The target is a YgiT-type zinc finger protein from Cytophagales.

Target sequence: MNWPNDTLLETHVRYILDMNGQLYVFENVPARVNLTTDEQFFTPATVRRIQQIALSAKPPTQTIQVGLYEWGNAA

Starting antibody Fv, numbered sequentially along each chain: VH: EVQLVESGGGLVQPGGSLRLSCAASGFTLDKYAMHWVRQAPGKGLEWVASINTEDGKTYYADSVKGRFTISADTSKNTAYLQMNSLRAEDTAVYYCAREPDPSQYALSLSMEYWGQGTLVTVSS VL: DIQMTQSPSSLSASVGDRVTITCRASQSINGWLAWYQQKPGKAPKLLIYSTSYLQSGVPSRFSGSRSGTDFTLTISSLQPEDFATYYCQQNLGDTWTFGQGTKVEIK

Co-folded model of the target and the binder:
Amino acid sequence: MNWPNDTLLETHVRYILDMNGQLYVFENVPARVNLTTDEQFFTPATVRRIQQIALSAKPPTQTIQVGLYEWGNAA
Amino acid sequence: EVQLVESGGGLVQPGGSLRLSCAASGFTLDKYAMHWVRQAPGKGLEWVASINTEDGKTYYADSVKGRFTISADTSKNTAYLQMNSLRAEDTAVYYCAREPDPSQYALSLSMEYWGQGTLVTVSS
Amino acid sequence: DIQMTQSPSSLSASVGDRVTITCRASQSINGWLAWYQQKPGKAPKLLIYSTSYLQSGVPSRFSGSRSGTDFTLTISSLQPEDFATYYCQQNLGDTWTFGQGTKVEIK
Repeated sequence: MNWPNDTLLETHVRYILDMNGQLYVFENVPARVNLTTDEQFFTPATVRRIQQIALSAKPPTQTIQVGLYEWGNAA
Repeated sequence: EVQLVESGGGLVQPGGSLRLSCAASGFTLDKYAMHWVRQAPGKGLEWVASINTEDGKTYYADSVKGRFTISADTSKNTAYLQMNSLRAEDTAVYYCAREPDPSQYALSLSMEYWGQGTLVTVSS
Repeated sequence: DIQMTQSPSSLSASVGDRVTITCRASQSINGWLAWYQQKPGKAPKLLIYSTSYLQSGVPSRFSGSRSGTDFTLTISSLQPEDFATYYCQQNLGDTWTFGQGTKVEIK
């Protein structure tokens, strides 16, 4: 695949990881965003860091509340 | 053009040692994670070891930990796999591989470039 | 270790067929999974990284998808050059593992 390097914006993003029944929210992650597709790309070092944090036993810096909605269960 | 050429394979008796080399050209080794992957005759692929040349960290499959050592010599642009206490089950073609260019953003820790392999036969 | 269970072990197909290969991870690996193609006597070739992204030069007939811990490689219309063995590989954490491979043979 050709990288869409010509359309990439270097920025920081929120990255949400759903792994092993656990949600992780990473703030201010360095990324390139494809301006055409809105896809997010990360360096190998950033990917390794995300994995390291998610696999560690370290507590998060804070927790946030998220809404949980069940599809099909109106009552 | 990126090329990886493995060498140093051969016939060795159980308990013996071999050192495999992965000569790199078309890039400088010091900026890339390098990997060794092996394939026993007629069998599937097995990841063996990795080195992150940036920080020198090394990683090994449980099957080789304590017996194999991955290293890199940037002055020779070559990665190595030192294999000690060889066993019959280590018989395989050994490939070296390189990660994608770290200066480009990617989603993957995959193995983009591969050598053609070198055969190690461990037989009594 | 994270086990990658690949199915089927082999399949026979004709040119033009739609081929589907499945790989199941023993635990969540997010989308950190790659697919490799290997022809006899050759080194593996990266096809797909991060579940669904095609490596440069890979034809669009190849695609990847995920449902939970189940990953699928699809070849929409098999070509003569696609007869090969295919491997999935997870790249989460310190130890990486491949599936056992799927051999795609001419019918």

All structures and binding effects here are computed, and would need experiments to confirm them.

The first candidate makes the heavy-chain substitution T53->L in CDR-H2, where threonine has no stable contact with the target. The predicted effect is positive, and this design becomes the baseline. Leucine makes no stable contact either, but heavy-chain P102 gains a backbone hydrogen bond with target A45 and heavy-chain Y105 reaches target E10, while heavy-chain L107 loosens against target F42. The benefit is probably indirect, perhaps through the positioning of CDR-H3.

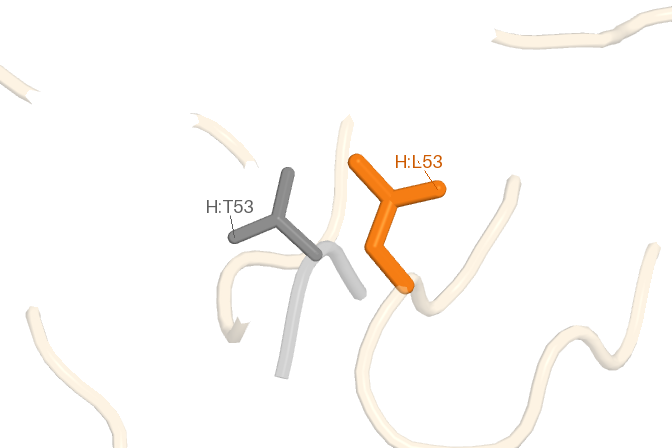
Heavy-chain T53->L, with the old side chain gray and the new one orange; target residues, blue in these close-ups, are too distant to appear. The close-ups each come from a single predicted structure, whose polar contacts are dashed; the text follows the consensus of the predictions, so the two can differ.

Heavy-chain S103->G removes a CDR-H3 side chain that only brushes target T43. Relative to the baseline, the predicted effect is negative. The antibody shifts, leaving glycine grazing target F41 and breaking both the salt bridge from heavy-chain E99 to target R48 and the bond to target A45. Glycine may make the loop too flexible to hold them.

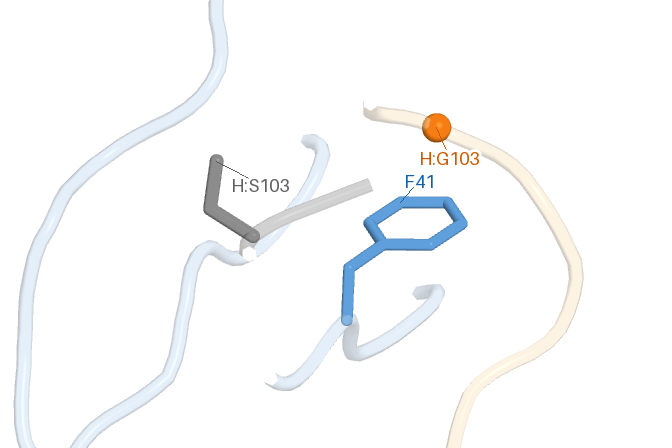
Heavy-chain S103->G near target F41, with the old binder overlaid on the new pose.

In CDR-L3, light-chain G93->H adds a ring at a position whose backbone hydrogen-bonds to target Q51. The predicted effect is strongly negative. The bond survives and histidine even rests against target Q52 and L55, although light-chain S28 loses target N20. The added contacts may come at the price of crowding or backbone strain.

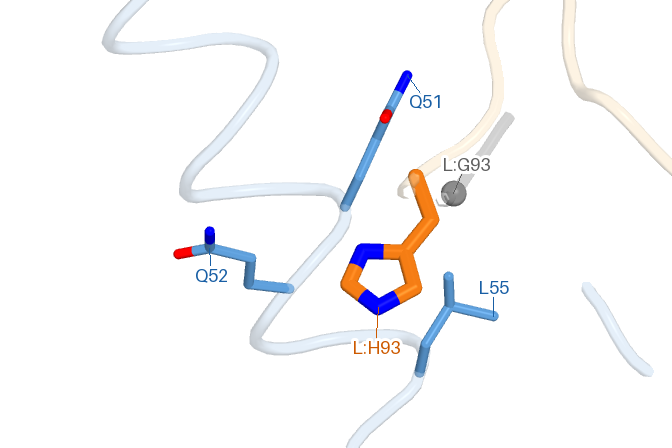
Light-chain G93->H beside target Q51, Q52 and L55.

Heavy-chain Y105->G removes a CDR-H3 ring that lies against target E10, A31, R32, F41, F42 and T43. This has a negative predicted effect. Glycine retains only a faint contact with target F41, and the bond from heavy-chain P102 to target A45 disappears. Tyrosine appears both to cover this broad patch and to steady its own loop.

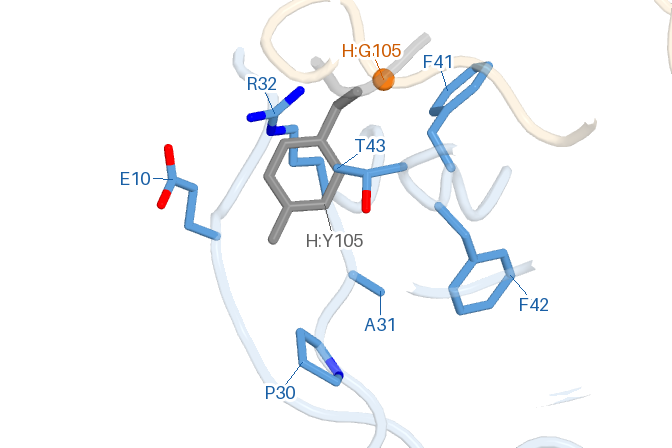
Heavy-chain Y105->G with target E10, P30, A31, R32, F41, F42 and T43.

Light-chain G93->T places a smaller, branched side chain at the backbone link to target Q51. Here the predicted effect is strongly negative. No reliable binding arrangement emerges, so the cause is uncertain, but threonine restricts the backbone and may exclude a turn that glycine permits.

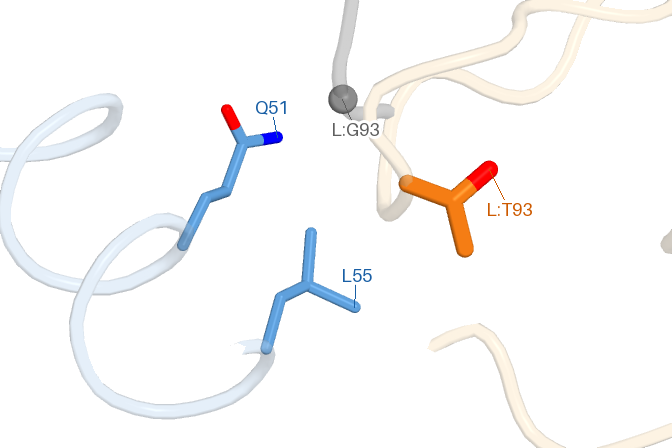
Light-chain G93->T near target Q51 and L55.

Next door, light-chain L92->E replaces a leucine nestled against target M19 and Q51. The candidate shows a large negative predicted effect. The complex can no longer be modelled with confidence. A likely reason is that a carboxylate would have to shed water beside the nonpolar methionine, with little compensation.

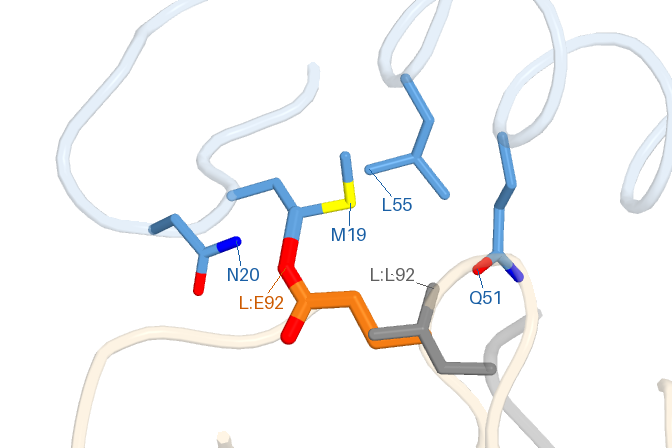
Light-chain L92->E with target M19, N20, Q51 and L55.

Heavy-chain Y105->V puts a compact hydrophobic residue in place of the ring spanning target E10, A31, R32 and F41 to T43. The predicted effect is negative. Valine keeps only the contact with target R32, and the bond to target A45 is again lost. Hydrophobicity seems insufficient without the reach and flat face of the ring.

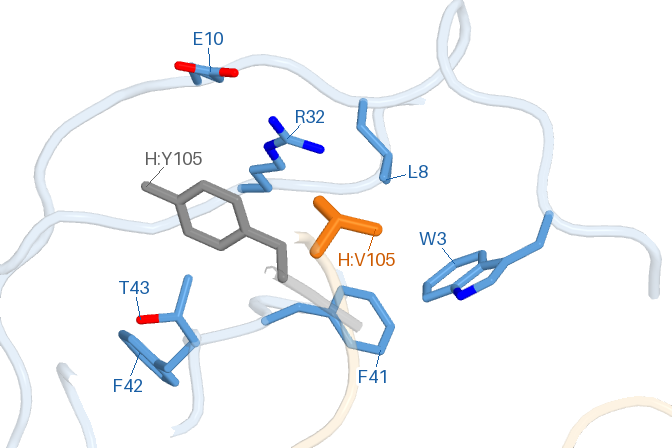
Heavy-chain Y105->V with target W3, L8, E10, R32, F41, F42 and T43.

Light-chain G93->S adds just a small polar side chain to the residue bonded to target Q51. Its predicted effect is strongly negative, and the antibody has no dependable placement. Since histidine, threonine and serine all fare badly, the position probably needs the backbone freedom or minimal size of glycine.

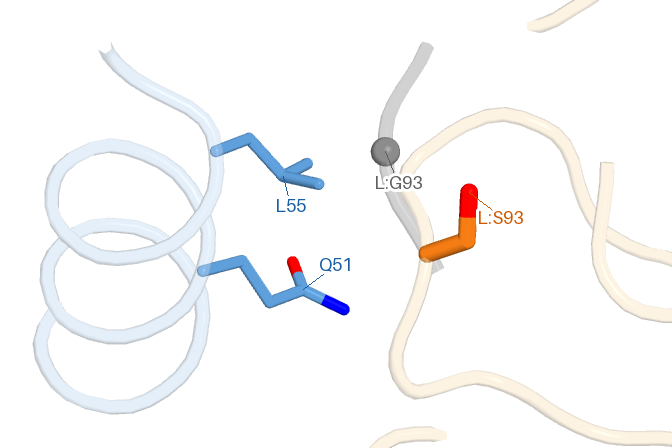
Light-chain G93->S near target Q51 and L55.

Heavy-chain Q104->N shortens a CDR-H3 side chain that skims target F42, T43 and P44. The predicted effect is positive, so the substitution joins heavy-chain T53->L in the baseline. Asparagine stays in light contact with target T43 and P44, and the backbone of heavy-chain P102 gains a hydrogen bond to T43. The shorter amide may let the loop settle more favorably at the start of the target helix.

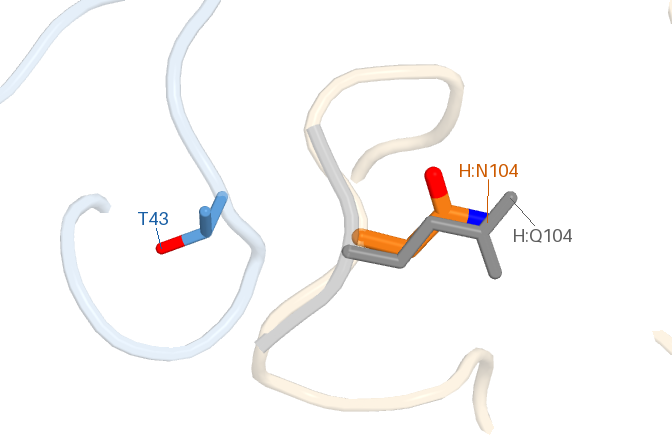
Heavy-chain Q104->N beside target T43.

Heavy-chain S108->D introduces a charge where serine lightly meets target P44 and V47. Against the updated baseline, the predicted effect is strongly negative. Aspartate only grazes target V47, though heavy-chain A106 gains a backbone bond with target F42 and heavy-chain L109 contacts target R48. The cost of an unpaired charge beside a nonpolar surface plausibly outweighs those gains.

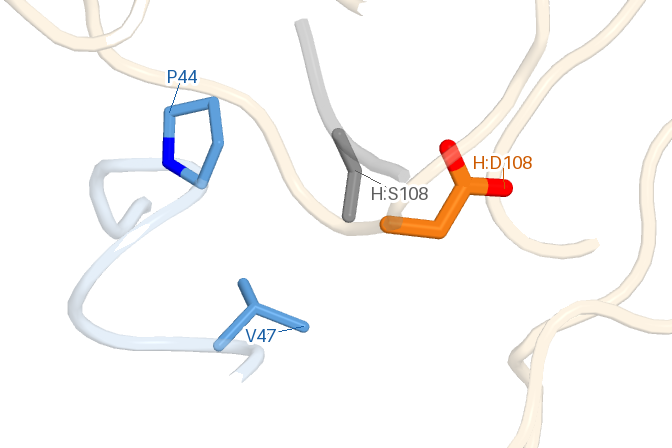
Heavy-chain S108->D with target P44 and V47.

Heavy-chain N104->E exchanges the asparagine bordering target T43 and P44 for a longer, acidic residue. A negative predicted effect follows. Glutamate skims target F42, T43 and P44, much as glutamine did, so the contacts explain little. Both longer residues trail asparagine, suggesting that length matters, and charge may add a cost.

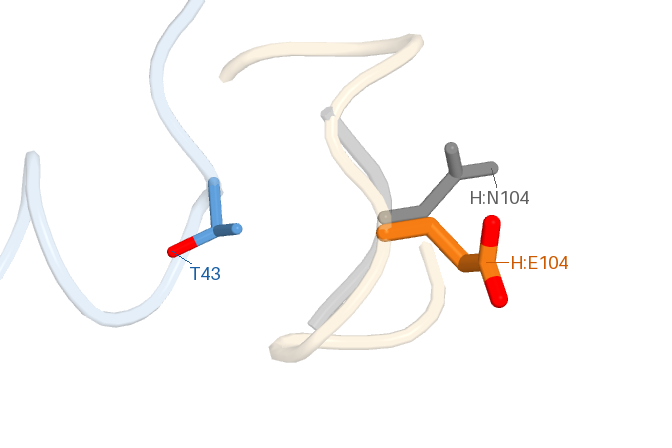
Heavy-chain N104->E beside target T43.

Heavy-chain P100->L replaces a CDR-H3 proline in marginal contact with target P44. The predicted effect is negative. Leucine finds no lasting partner, and the antibody moves, gaining CDR-H2 contacts but losing the salt bridge to target R48 and the bonds from heavy-chain P102 to target T43 and A45. The proline probably serves to shape the loop.

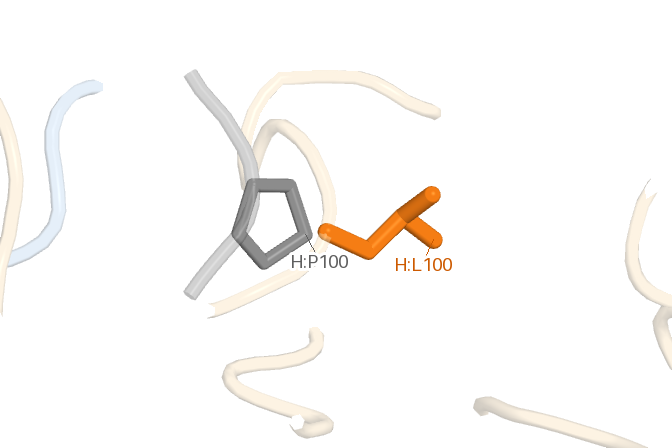
Heavy-chain P100->L, with the old binder overlaid on the new pose and no target residue close enough to draw.

Heavy-chain Y105->Q offers a flexible polar side chain in place of the ring, which now covers target A31, R32 and F41 to T43. The predicted effect is negative and large. Glutamine makes no stable contact, and the antibody repositions, giving up the same salt bridge and P102 bonds. Like glycine and valine, it apparently cannot replace a broad aromatic surface.

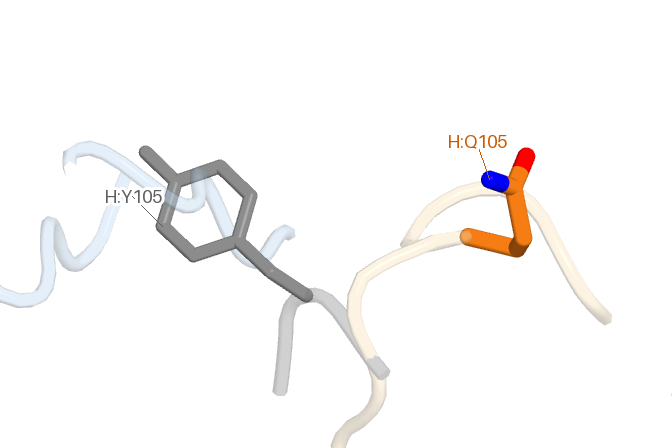
Heavy-chain Y105->Q, with the old binder overlaid on the new pose and no target residue close enough to draw.

Light-chain N91->D turns an amide into an acid at another CDR-L3 position whose backbone bonds to target Q51. This substitution has a strongly negative predicted effect. The bond persists and heavy-chain L107 and L109 gain contacts, so the contact pattern does not account for the result. The new charge may be poorly accommodated within the antibody.

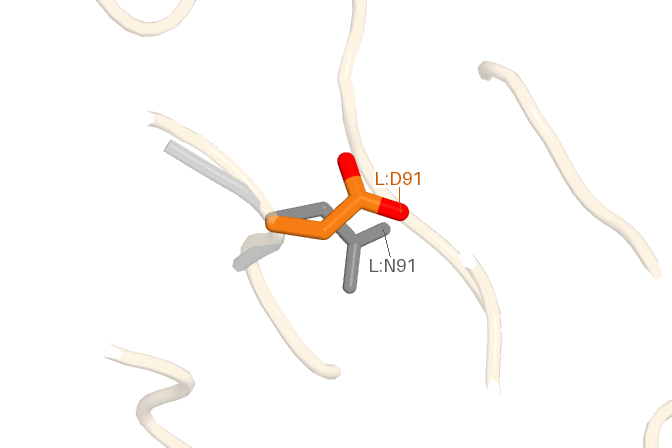
Light-chain N91->D, with no target residue close enough to draw.

Heavy-chain L107->I moves the branch point of a CDR-H3 side chain lying loosely by target F42 and P44. The predicted effect is positive, and isoleucine is carried into the baseline. Its light contacts are the same and offer no explanation. Branching nearer the backbone may help the loop hold its bound shape.

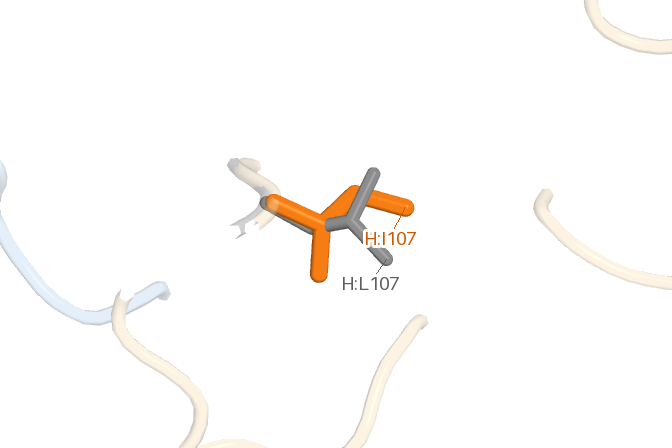
Heavy-chain L107->I, with no target residue close enough to draw.

Heavy-chain P102->F changes the residue whose backbone bonds to target T43 and A45. The predicted effect proves strongly negative. Phenylalanine lies against target F41 in a shifted complex that lacks those bonds and the salt bridge to target R48, while heavy-chain Y105 leaves target A31 and R32. Proline's rigidity likely organizes more of the interface than the new aromatic contact can repay.

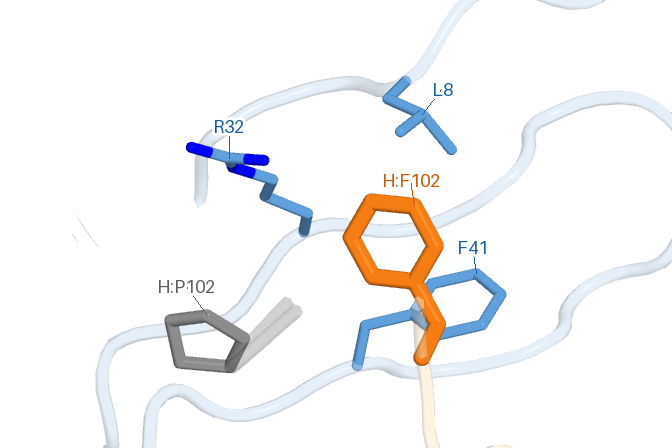
Heavy-chain P102->F with target L8, R32 and F41, the old binder overlaid on the new pose.

Heavy-chain I107->P constrains the backbone where isoleucine brushes target F42 and P44. For this candidate the predicted effect is strongly negative. Proline sits against target Y15 and F42, but hydrogen bonds are lost from heavy-chain P102 to target T43 and from light-chain Y53 to target E39. It may impose a bend that leucine and isoleucine do not.

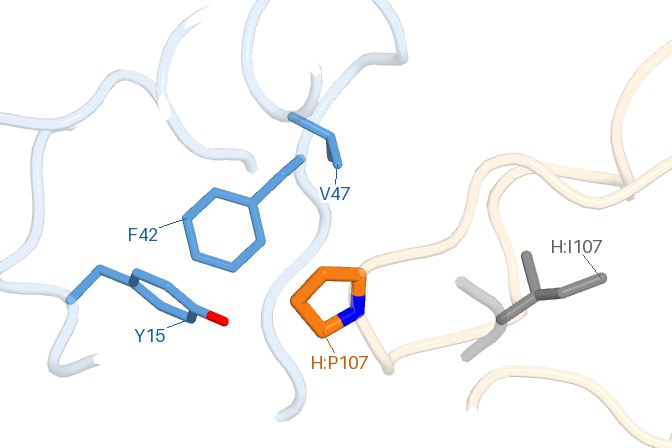
Heavy-chain I107->P with target Y15, F42 and V47.

Heavy-chain L109->G removes the CDR-H3 side chain resting on target P44 and V47. The result is a large negative predicted effect. No trustworthy bound structure is obtained, which suggests that leucine is a hydrophobic anchor on the target helix.

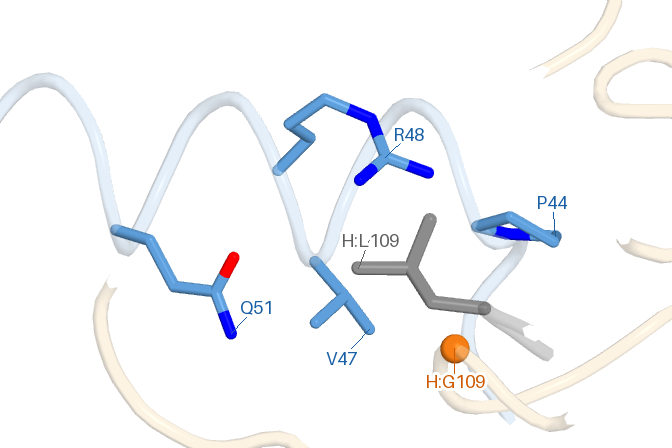
Heavy-chain L109->G with target P44, V47, R48 and Q51.

The best design carries heavy-chain T53->L + Q104->N + L107->I. Its predicted effect relative to the start is strongly positive, and its interface is modelled with confidence.

Final sequence: VH: EVQLVESGGGLVQPGGSLRLSCAASGFTLDKYAMHWVRQAPGKGLEWVASINLEDGKTYYADSVKGRFTISADTSKNTAYLQMNSLRAEDTAVYYCAREPDPSNYAISLSMEYWGQGTLVTVSS VL: DIQMTQSPSSLSASVGDRVTITCRASQSINGWLAWYQQKPGKAPKLLIYSTSYLQSGVPSRFSGSRSGTDFTLTISSLQPEDFATYYCQQNLGDTWTFGQGTKVEIK

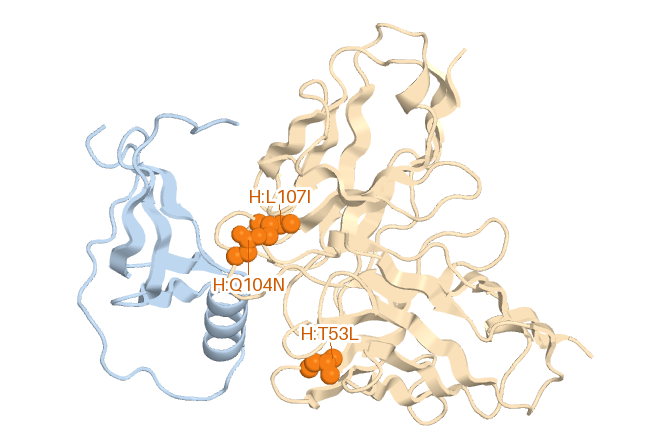
The final complex, with the target pale blue, the binder pale orange and the changed side chains as orange spheres.

For this target, the predictions favor an aromatic ring at heavy-chain 105 across target A31, R32 and F41 to T43, and leucines at heavy-chain 109 against target P44 and V47 and at light-chain 92 against target M19, Q51 and L55. They favor prolines at heavy-chain 100 and 102 to support backbone bonding to target T43 and A45, and asparagine and glycine at light-chain 91 and 93, whose backbones engage target Q51. The modelled interface also relies on residues never varied here: heavy-chain E99 pairs with target R48, light-chain W32 covers target L17, V47, I50 and Q51, and light-chain N30 and Y53 hydrogen-bond to target Y15 and E39.

The predicted gains come from residues with little or no direct contact: leucine at heavy-chain 53, a short amide at 104 and isoleucine at 107. The predictions disfavor acids at heavy-chain 104 and 108 or light-chain 91 and 92, added side chains at light-chain 93, and glycine at heavy-chain 103 or proline at 107, even when such a substitution creates new contacts.